Target, a DUF3168 domain-containing protein: MGAEEAITTALNSFFTMFDVPVYPEDSVPPGSSLPYITVKLVIPKGFDESSTFHARLWYPVDGGKLPLIRKADEIRAAIGDWLTIECEGGAILLCAGNPWAQPMGNPPEKYLCTYLIFDVTSFVV

Starting design, an 84-residue minibinder: SRPPAERREFMKTPEGRLIQERMARVYRKAEANKEEAARALAKVEAHGKGDKDAEGRRLNHQYRRAKQKAEQLLKIYDIFGAQL

This is the structural model for those sequences.
């Protein structure tokens, strides 16, 4: 297994911990029910190298903003200051970005969305 | 990743030696953060007011971050070594 595949596998597994369906950013099946998470990974290319990647939380408007805020807080807490994730070939270090979260606008009536920012550093060969 | 027997041979190559050098750098970064945490803790103790003012909160934050970073870097070092 190559380093990029190992890192991708570890990050995908991390996102499954939060009891919300997770899809690649451009691969949400038509008709998927809210809430869900979309993830656009950017994988570090080398050992001791870093990249920034993003996820979006998509929530229905019906429950107001609080469920979305709680889930973002849950993910933030799971990372803490730094989270080490073991993977094949080594480990990665996952951090919350700064800023951590940005509400995404619009369109207002059907969706609530928040954009989460992550930094990842590879220690995988 | 390589099968275990091939990993040992890879680690003897120039590429493997470069990776070992970078892991030694990870270890040195962990030790540097341990030293920073010790210095910050000494300042927390010398300040003597805990989290009751902004300076005490700043010093405690510096201490916790350095300590945690050292712990994470050592964890990475140990995980990587265990897979070789």
């Amino acid at each position: 297994m190559g380093a990029e595949e190992a890192i991708t596998t570890a990050l995908n597994s991390f996102f499954t911990m939060f009891d919300v369906p997770v899809y690649p950013e451009d691969s949400v099946p038509p008709g998927s029910s809210l809430p869900y998470i979309t993830v656009k990974l950017v994988i570090p290319k080398g050992f001791d190298e870093s990249s920034t990647f993003h996820a979006r939380l998509w929530y229905p408007v019906d429950g107001g903003k609080l469920p979305l805020i709680r889930k973002a807080d849950e993910i933030r807490a799971a990372i803490g200051d730094w989270l080490t994730i073991e993977c094949e070939g080594g480990a990665i270090l996952l951090c919350a970005g700064n800023p951590w979260a940005q509400p995404m606008g619009n369109p207002p009536e059907k969706y609530l969305c928040t954009y989460l920012i992550f930094d990842v550093t590879s220690f995988v060969v | 990743s390589r099968p275990p027997a091939e990993r040992r041979e890879f680690m003897k190559t120039p590429e493997g030696r470069l990776i070992q050098e970078r892991m030694a750098r990870v270890y040195r970064k962990a030790e540097a953060n341990k030293e920073e945490a010790a210095r910050a803790l000494a300042k927390v103790e010398a300040h003597g007011k805990g989290d009751k003012d902004a300076e005490g909160r700043r010093l405690n934050h510096q201490y916790r971050r350095a300590k945690q970073k050292a712990e994470q870097l050592l964890k990475i070092y140990d995980i990587f070594g265990a897979q070789l």

The site spans strands and loops of the target, with hydrophobic F47, W82, L93, F123 and V125 alongside polar T84 and acidic D48, D81 and E86. The binder meets it with helices 2 and 3. All structures and binding outcomes here are computed, and none has been measured.

## Variant 1: Q72F

Binder Q72, on helix 3, hydrogen-bonds to the backbone and side chain of target T84. Due to Q72F, the predicted interaction is severely undermined. No reliable pose emerges. Phenylalanine cannot make those hydrogen bonds, and its ring is probably too bulky here.

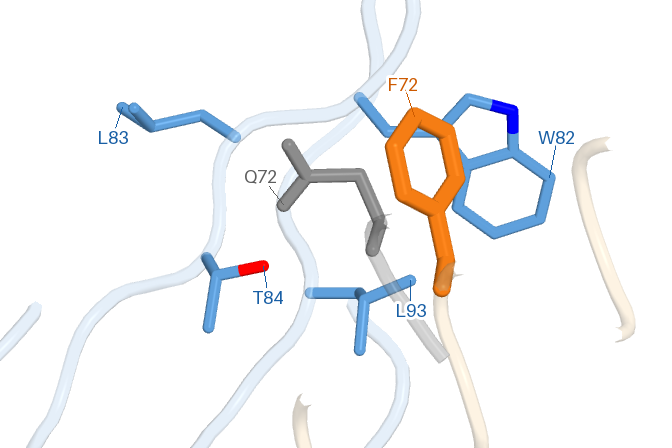
Q72F near target W82, T84 and L93, with the old side chain gray, the new one orange and target residues blue. Only one of the repeated predictions is pictured each time, with dashes for its possible hydrogen bonds; some don't hold up in repeat predictions, and the text doesn't count them.

## Variant 2: F80P

Binder F80, late in helix 3, rests against target F47, G90 and V125. When F80P is introduced into the starting design, predicted binding is weakened. The binder's placement becomes uncertain. Proline removes a large hydrophobic side chain and likely distorts the helix.

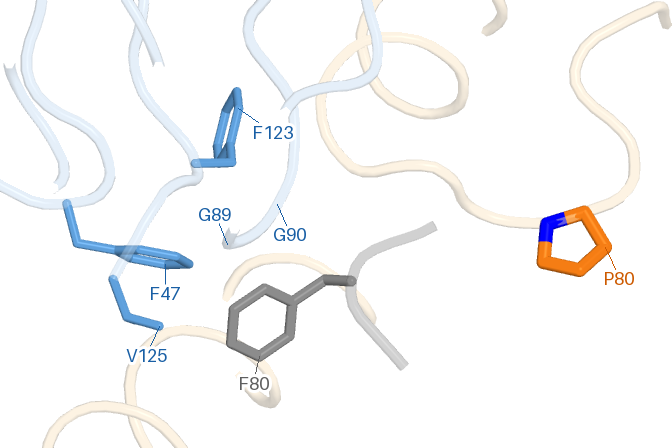
F80P laid onto the earlier pose, near target F47, G90 and V125.

## Variant 3: I76Q

Binder I76, on helix 3, sits against target T84, L93 and F123. Judged against the starting design, I76Q confers greatly diminished predicted binding. There is no dependable pose to inspect, but burying a polar amide on this mostly nonpolar patch is presumably costly.

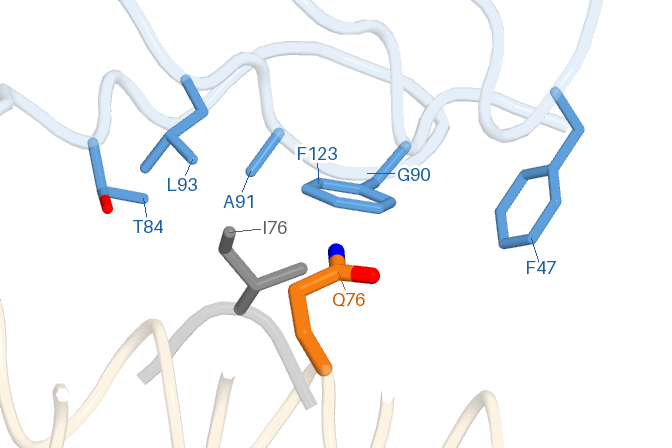
I76Q among target T84, A91, L93 and F123.

## Variant 4: K69E

Binder K69, on helix 3, lies against target W82. Basically, K69E pushes predicted binding downward. The complex is not modelled with confidence. Lysine's long, positively charged side chain may suit the indole ring better than a shorter acid does.

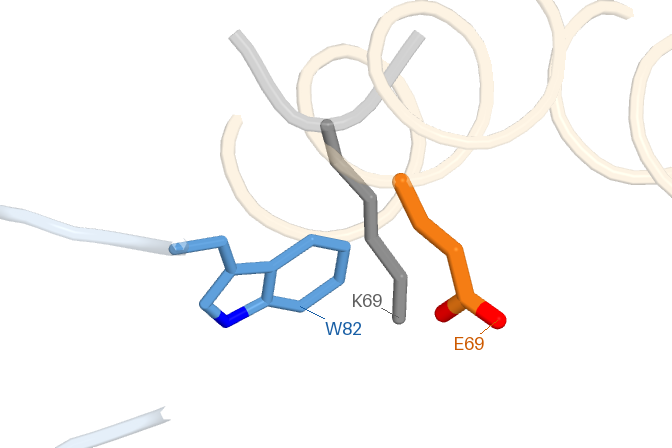
K69E beside target W82.

## Variant 5: Q72V and I79N

On helix 3, binder Q72 hydrogen-bonds to target T84, while binder I79 touches target E86 and A91. The predicted outcome for Q72V with I79N is essentially no change in affinity, so the starting design stays.

V72 contacts target T84 and F123, and N79 has no lasting partner. The pose shifts: binder R64 gains a salt bridge to target D81, while binder R25 loses its bridge to target D48. Gains may offset losses, and neither mutation can be judged alone.

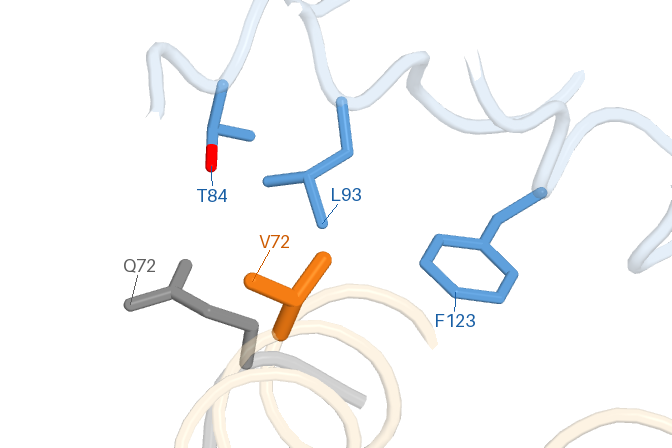
Q72V near target T84, L93 and F123, with the old binder laid onto the new pose.

## Variant 6: R65E

Binder R65, on helix 3, leans on target W82. The R65E form is predicted to grip the target about as tightly, and is not kept. E65 still touches W82, suggesting that this contact does not need a positive charge.

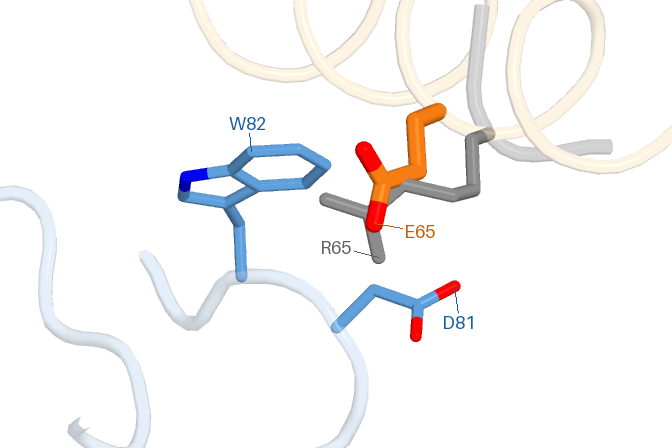
R65E beside target D81 and W82.

## Variant 7: Q72N

Q72N shortens the binder amide that hydrogen-bonds to target T84. Due to this mutation, the predicted interaction is reinforced, making this the best design so far.

N72 keeps the bonds to T84 and also lies against target W82 and L93. Binder R65 gains a backbone hydrogen bond to target W82, though some packing by binder K75, I76 and F80 is lost. The shorter amide plausibly lets the helix sit closer while still satisfying T84.

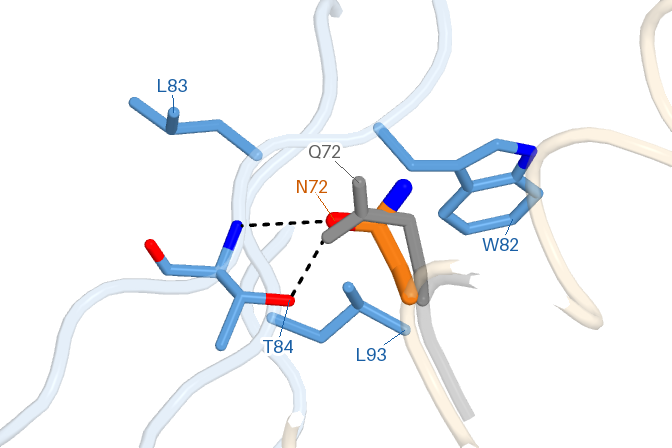
Q72N among target W82, L83, T84 and L93.

## Variant 8: K29R and I76L

Binder K29, on helix 2, forms a salt bridge with target D48 and touches target F123. Binder I76 contacts target T84, A91 and F123. When K29R and I76L enter the best design so far, predicted binding is sharply weakened.

The pose moves, R29 has no stable contact, and L76 retains target T84 and F123. Both mutations conserve chemical character, so shape probably matters at one or both positions.

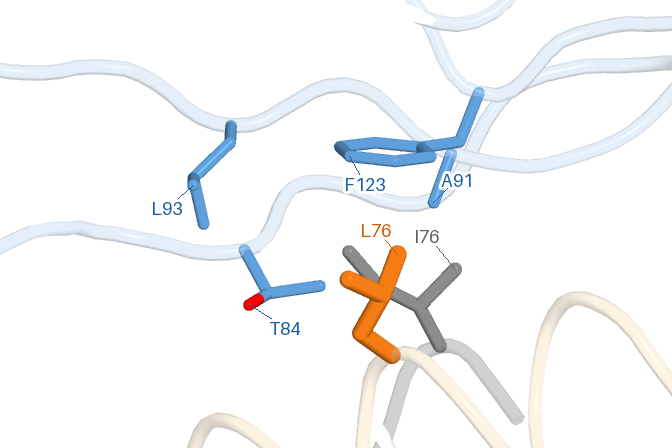
I76L among target T84, A91, L93 and F123.

## Variant 9: K69I and I79K

Binder K69 touches target W82, and binder I79 meets target E86 and G90. Judged against the best design so far, K69I with I79K confers much poorer predicted binding. No trustworthy pose results. Lost packing at either position could be responsible.

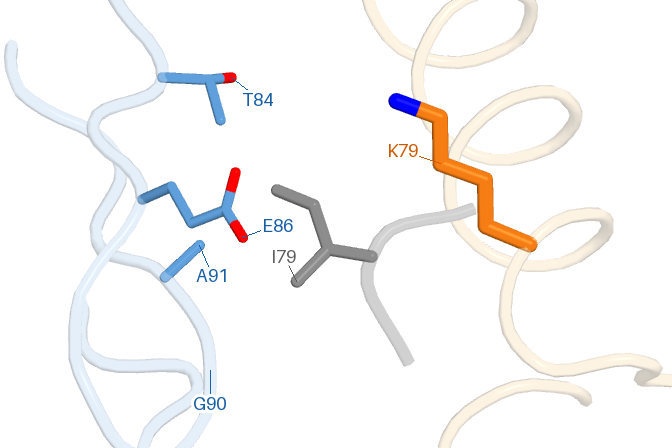
I79K laid onto the earlier pose, near target E86, G90 and A91.

## Variant 10: Q68S

Binder Q68, on helix 3, rests on target D81. Q68S pushes predicted binding upward, and it joins Q72N in the best design so far.

S68 still touches D81, which binder R65 now also reaches, and binder K69 gains contact with target L93. A smaller side chain may give these neighbours room to settle.

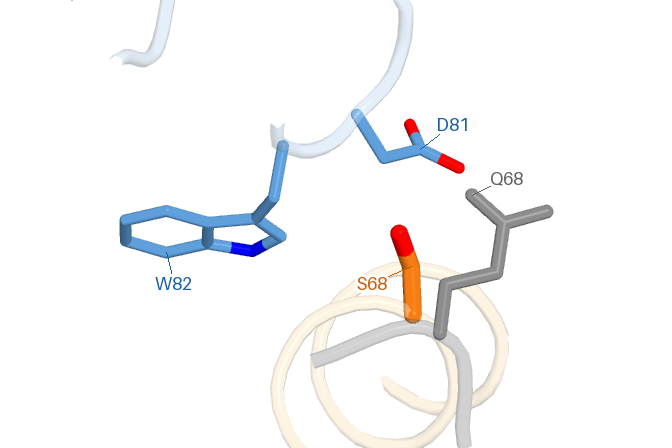
Q68S beside target D81 and W82.

## Variant 11: R65H

Binder R65 contacts target D81 and W82, with a backbone hydrogen bond to the latter. For R65H, the prediction is no real change in affinity, and arginine stays. H65 keeps the W82 contacts and adds a hydrogen bond there, perhaps compensating for the lost D81 contact.

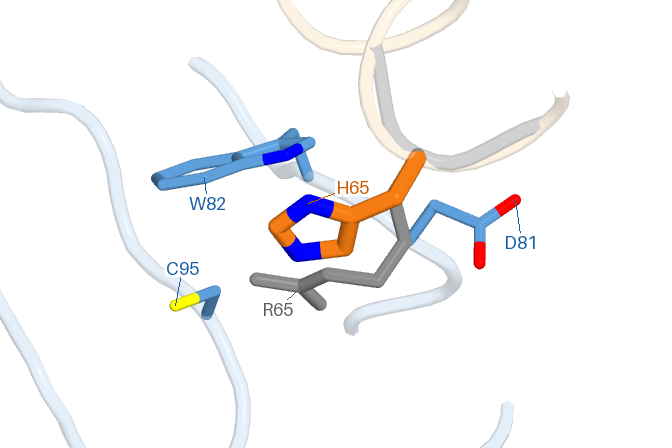
R65H near target D81, W82 and C95.

## Variant 12: R64H and K69V

On helix 3, binder R64 only grazes target D81, while binder K69 lies across target W82 and L93. The form carrying R64H and K69V is predicted to grip the target far less tightly. Its pose is uncertain. Losing lysine is the likelier cause, given K69E, but this pair does not isolate it.

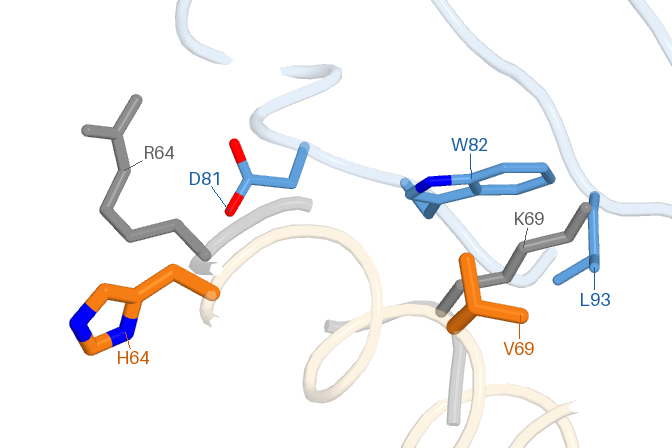
K69V and R64H near target D81, W82 and L93.

## Variant 13: N72V

Binder N72 hydrogen-bonds to the target backbone at W82 and T84 and to the T84 side chain, and touches target W82 and L93. Due to N72V, the modelled interaction is badly undermined.

V72 merely brushes T84, and binder R65 and S68 lose contact with target D81. Branched, nonpolar valine seems to fit this arrangement poorly. Its tolerance in variant 5 comes with a different sequence, a shifted pose and a comparison against glutamine.

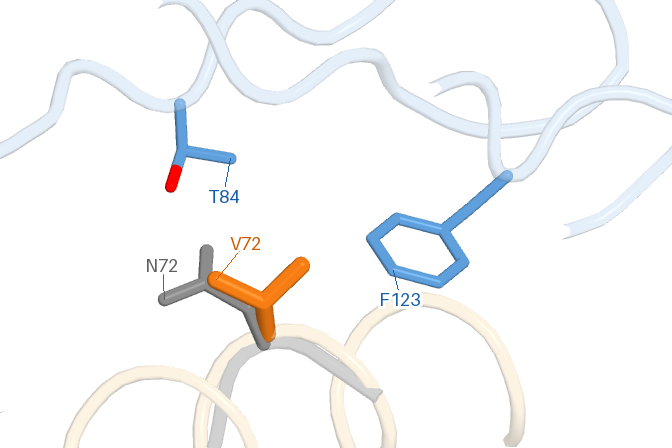
N72V near target T84 and F123, with the old binder laid onto the new pose.

## Variant 14: R25A

Binder R25, on helix 2, touches target F47 and forms a salt bridge with target D48. When R25A is introduced, predicted binding is left essentially unchanged, and the mutation is set aside.

A25 has no persistent contact, and binder K29 also loses its bridge to D48. New packing may compensate: binder I19 meets target F47 and V125, and binder M23 meets target F123.

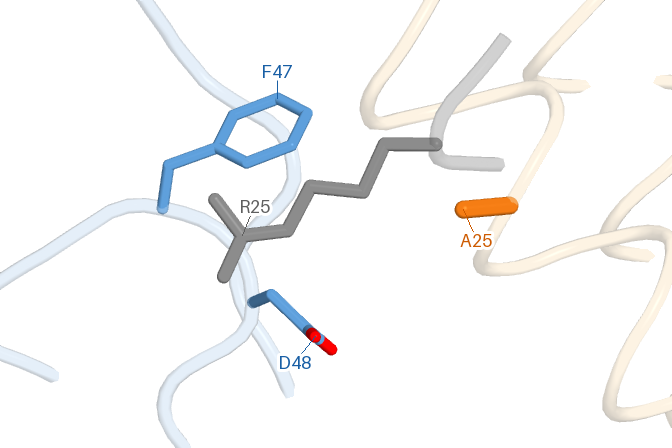
R25A beside target F47 and D48.

## Variant 15: R25I

R25I replaces the same binder arginine, which contacts target F47 and D48. Judged against the best design so far, it confers improved predicted binding and is carried forward.

I25 rests on F47 without the salt bridge. A hydrophobic side chain large enough to reach the ring, which alanine does not, appears more useful here than a charge.

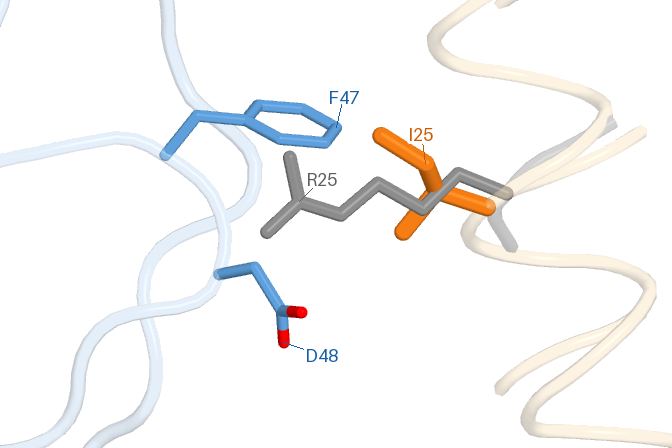
R25I beside target F47 and D48.

## Variant 16: N72A

Binder N72 hydrogen-bonds to target W82 and T84 and touches target L93. Basically, N72A moves predicted binding neither way, so asparagine stays.

A72 has a backbone hydrogen bond to T84, and binder K75 regains contact with that residue. The contacts do not fully explain why losing the amide costs so little. Compact size may matter as much as hydrogen bonding, with alanine fitting where valine struggles.

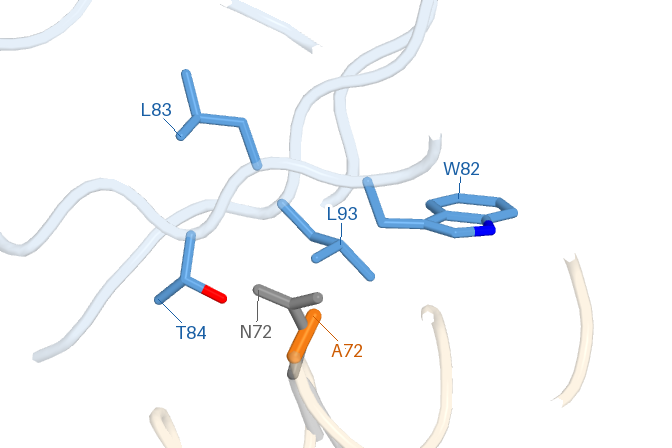
N72A among target W82, L83, T84 and L93.

## Variant 17: E71K

Binder E71, on helix 3, has no sustained contact with the target. The predicted outcome for E71K is about the same affinity, and it is not retained. K71 finds no partner either, which probably explains why reversing the charge matters little.

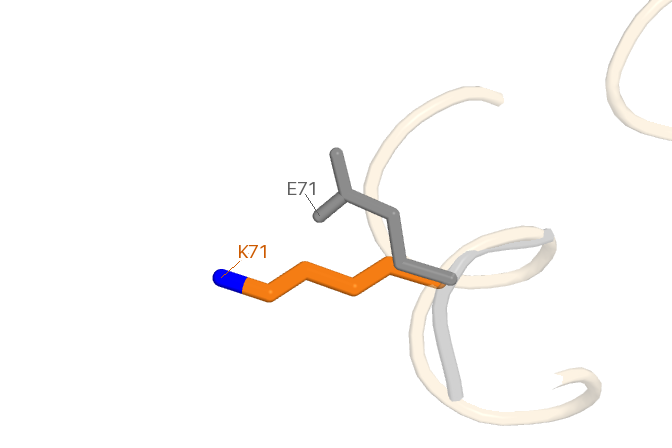
E71K, with no target residue close enough to be drawn.

## Variant 18: R22K and F80L

Binder R22, on helix 2, touches target F47 and V125, while binder F80 contacts target F47, G90 and F123. The form with R22K and F80L is predicted to grip the target more tightly, and both mutations are kept.

K22 holds the same partners, and L80 retains only F47. Binder L18 gains target V125, binder V26 gains target F47, and binder Q83 hydrogen-bonds to the backbone of target G89. Smaller side chains may let both helices settle around F47, though neither mutation can be credited alone.

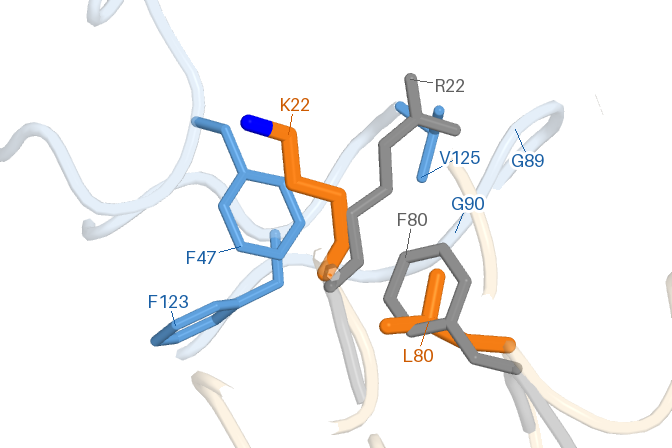
F80L and R22K near target F47, G89, F123 and V125.

## What the target wants

The best design overall is variant 18, which carries R22K, R25I, Q68S, Q72N and F80L and is predicted to bind far better than the start.

Its sequence: SRPPAERREFMKTPEGRLIQEKMAIVYRKAEANKEEAARALAKVEAHGKGDKDAEGRRLNHQYRRAKSKAENLLKIYDILGAQL

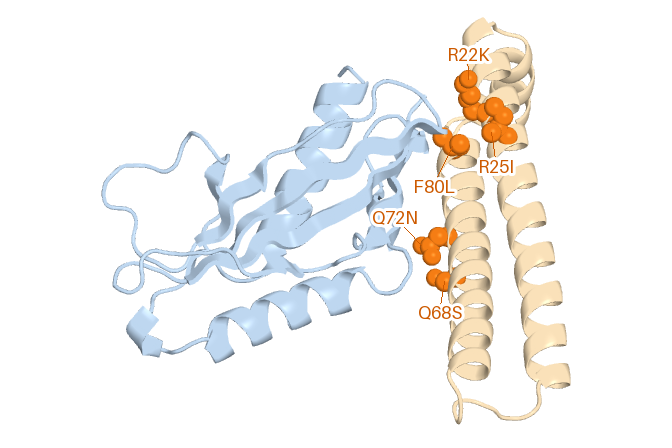
The final complex, with the target pale blue, the binder pale orange and side chains that differ from the start as orange spheres.

The predictions favor hydrophobic cover for target F47, L93 and F123, supplied by binder I25, V26, L73, I76 and L80. Along binder helix 3, they favor lysine at 69 against target W82, a small serine at 68 beside target D81, and a compact residue at 72. Asparagine there hydrogen-bonds to the target backbone, although alanine does about as well. Binder K29 pairs with target D48, and binder I79 covers target E86, G90 and A91, but neither is tested alone. Binder positions 65 and 71 tolerate charge reversal.

The predictions disfavor an aromatic ring at binder position 72, valine in place of its asparagine, glutamine at 76, glutamate at 69 and proline at 80. Even conservative swaps deserve caution, since K29R with I76L brings a large predicted loss.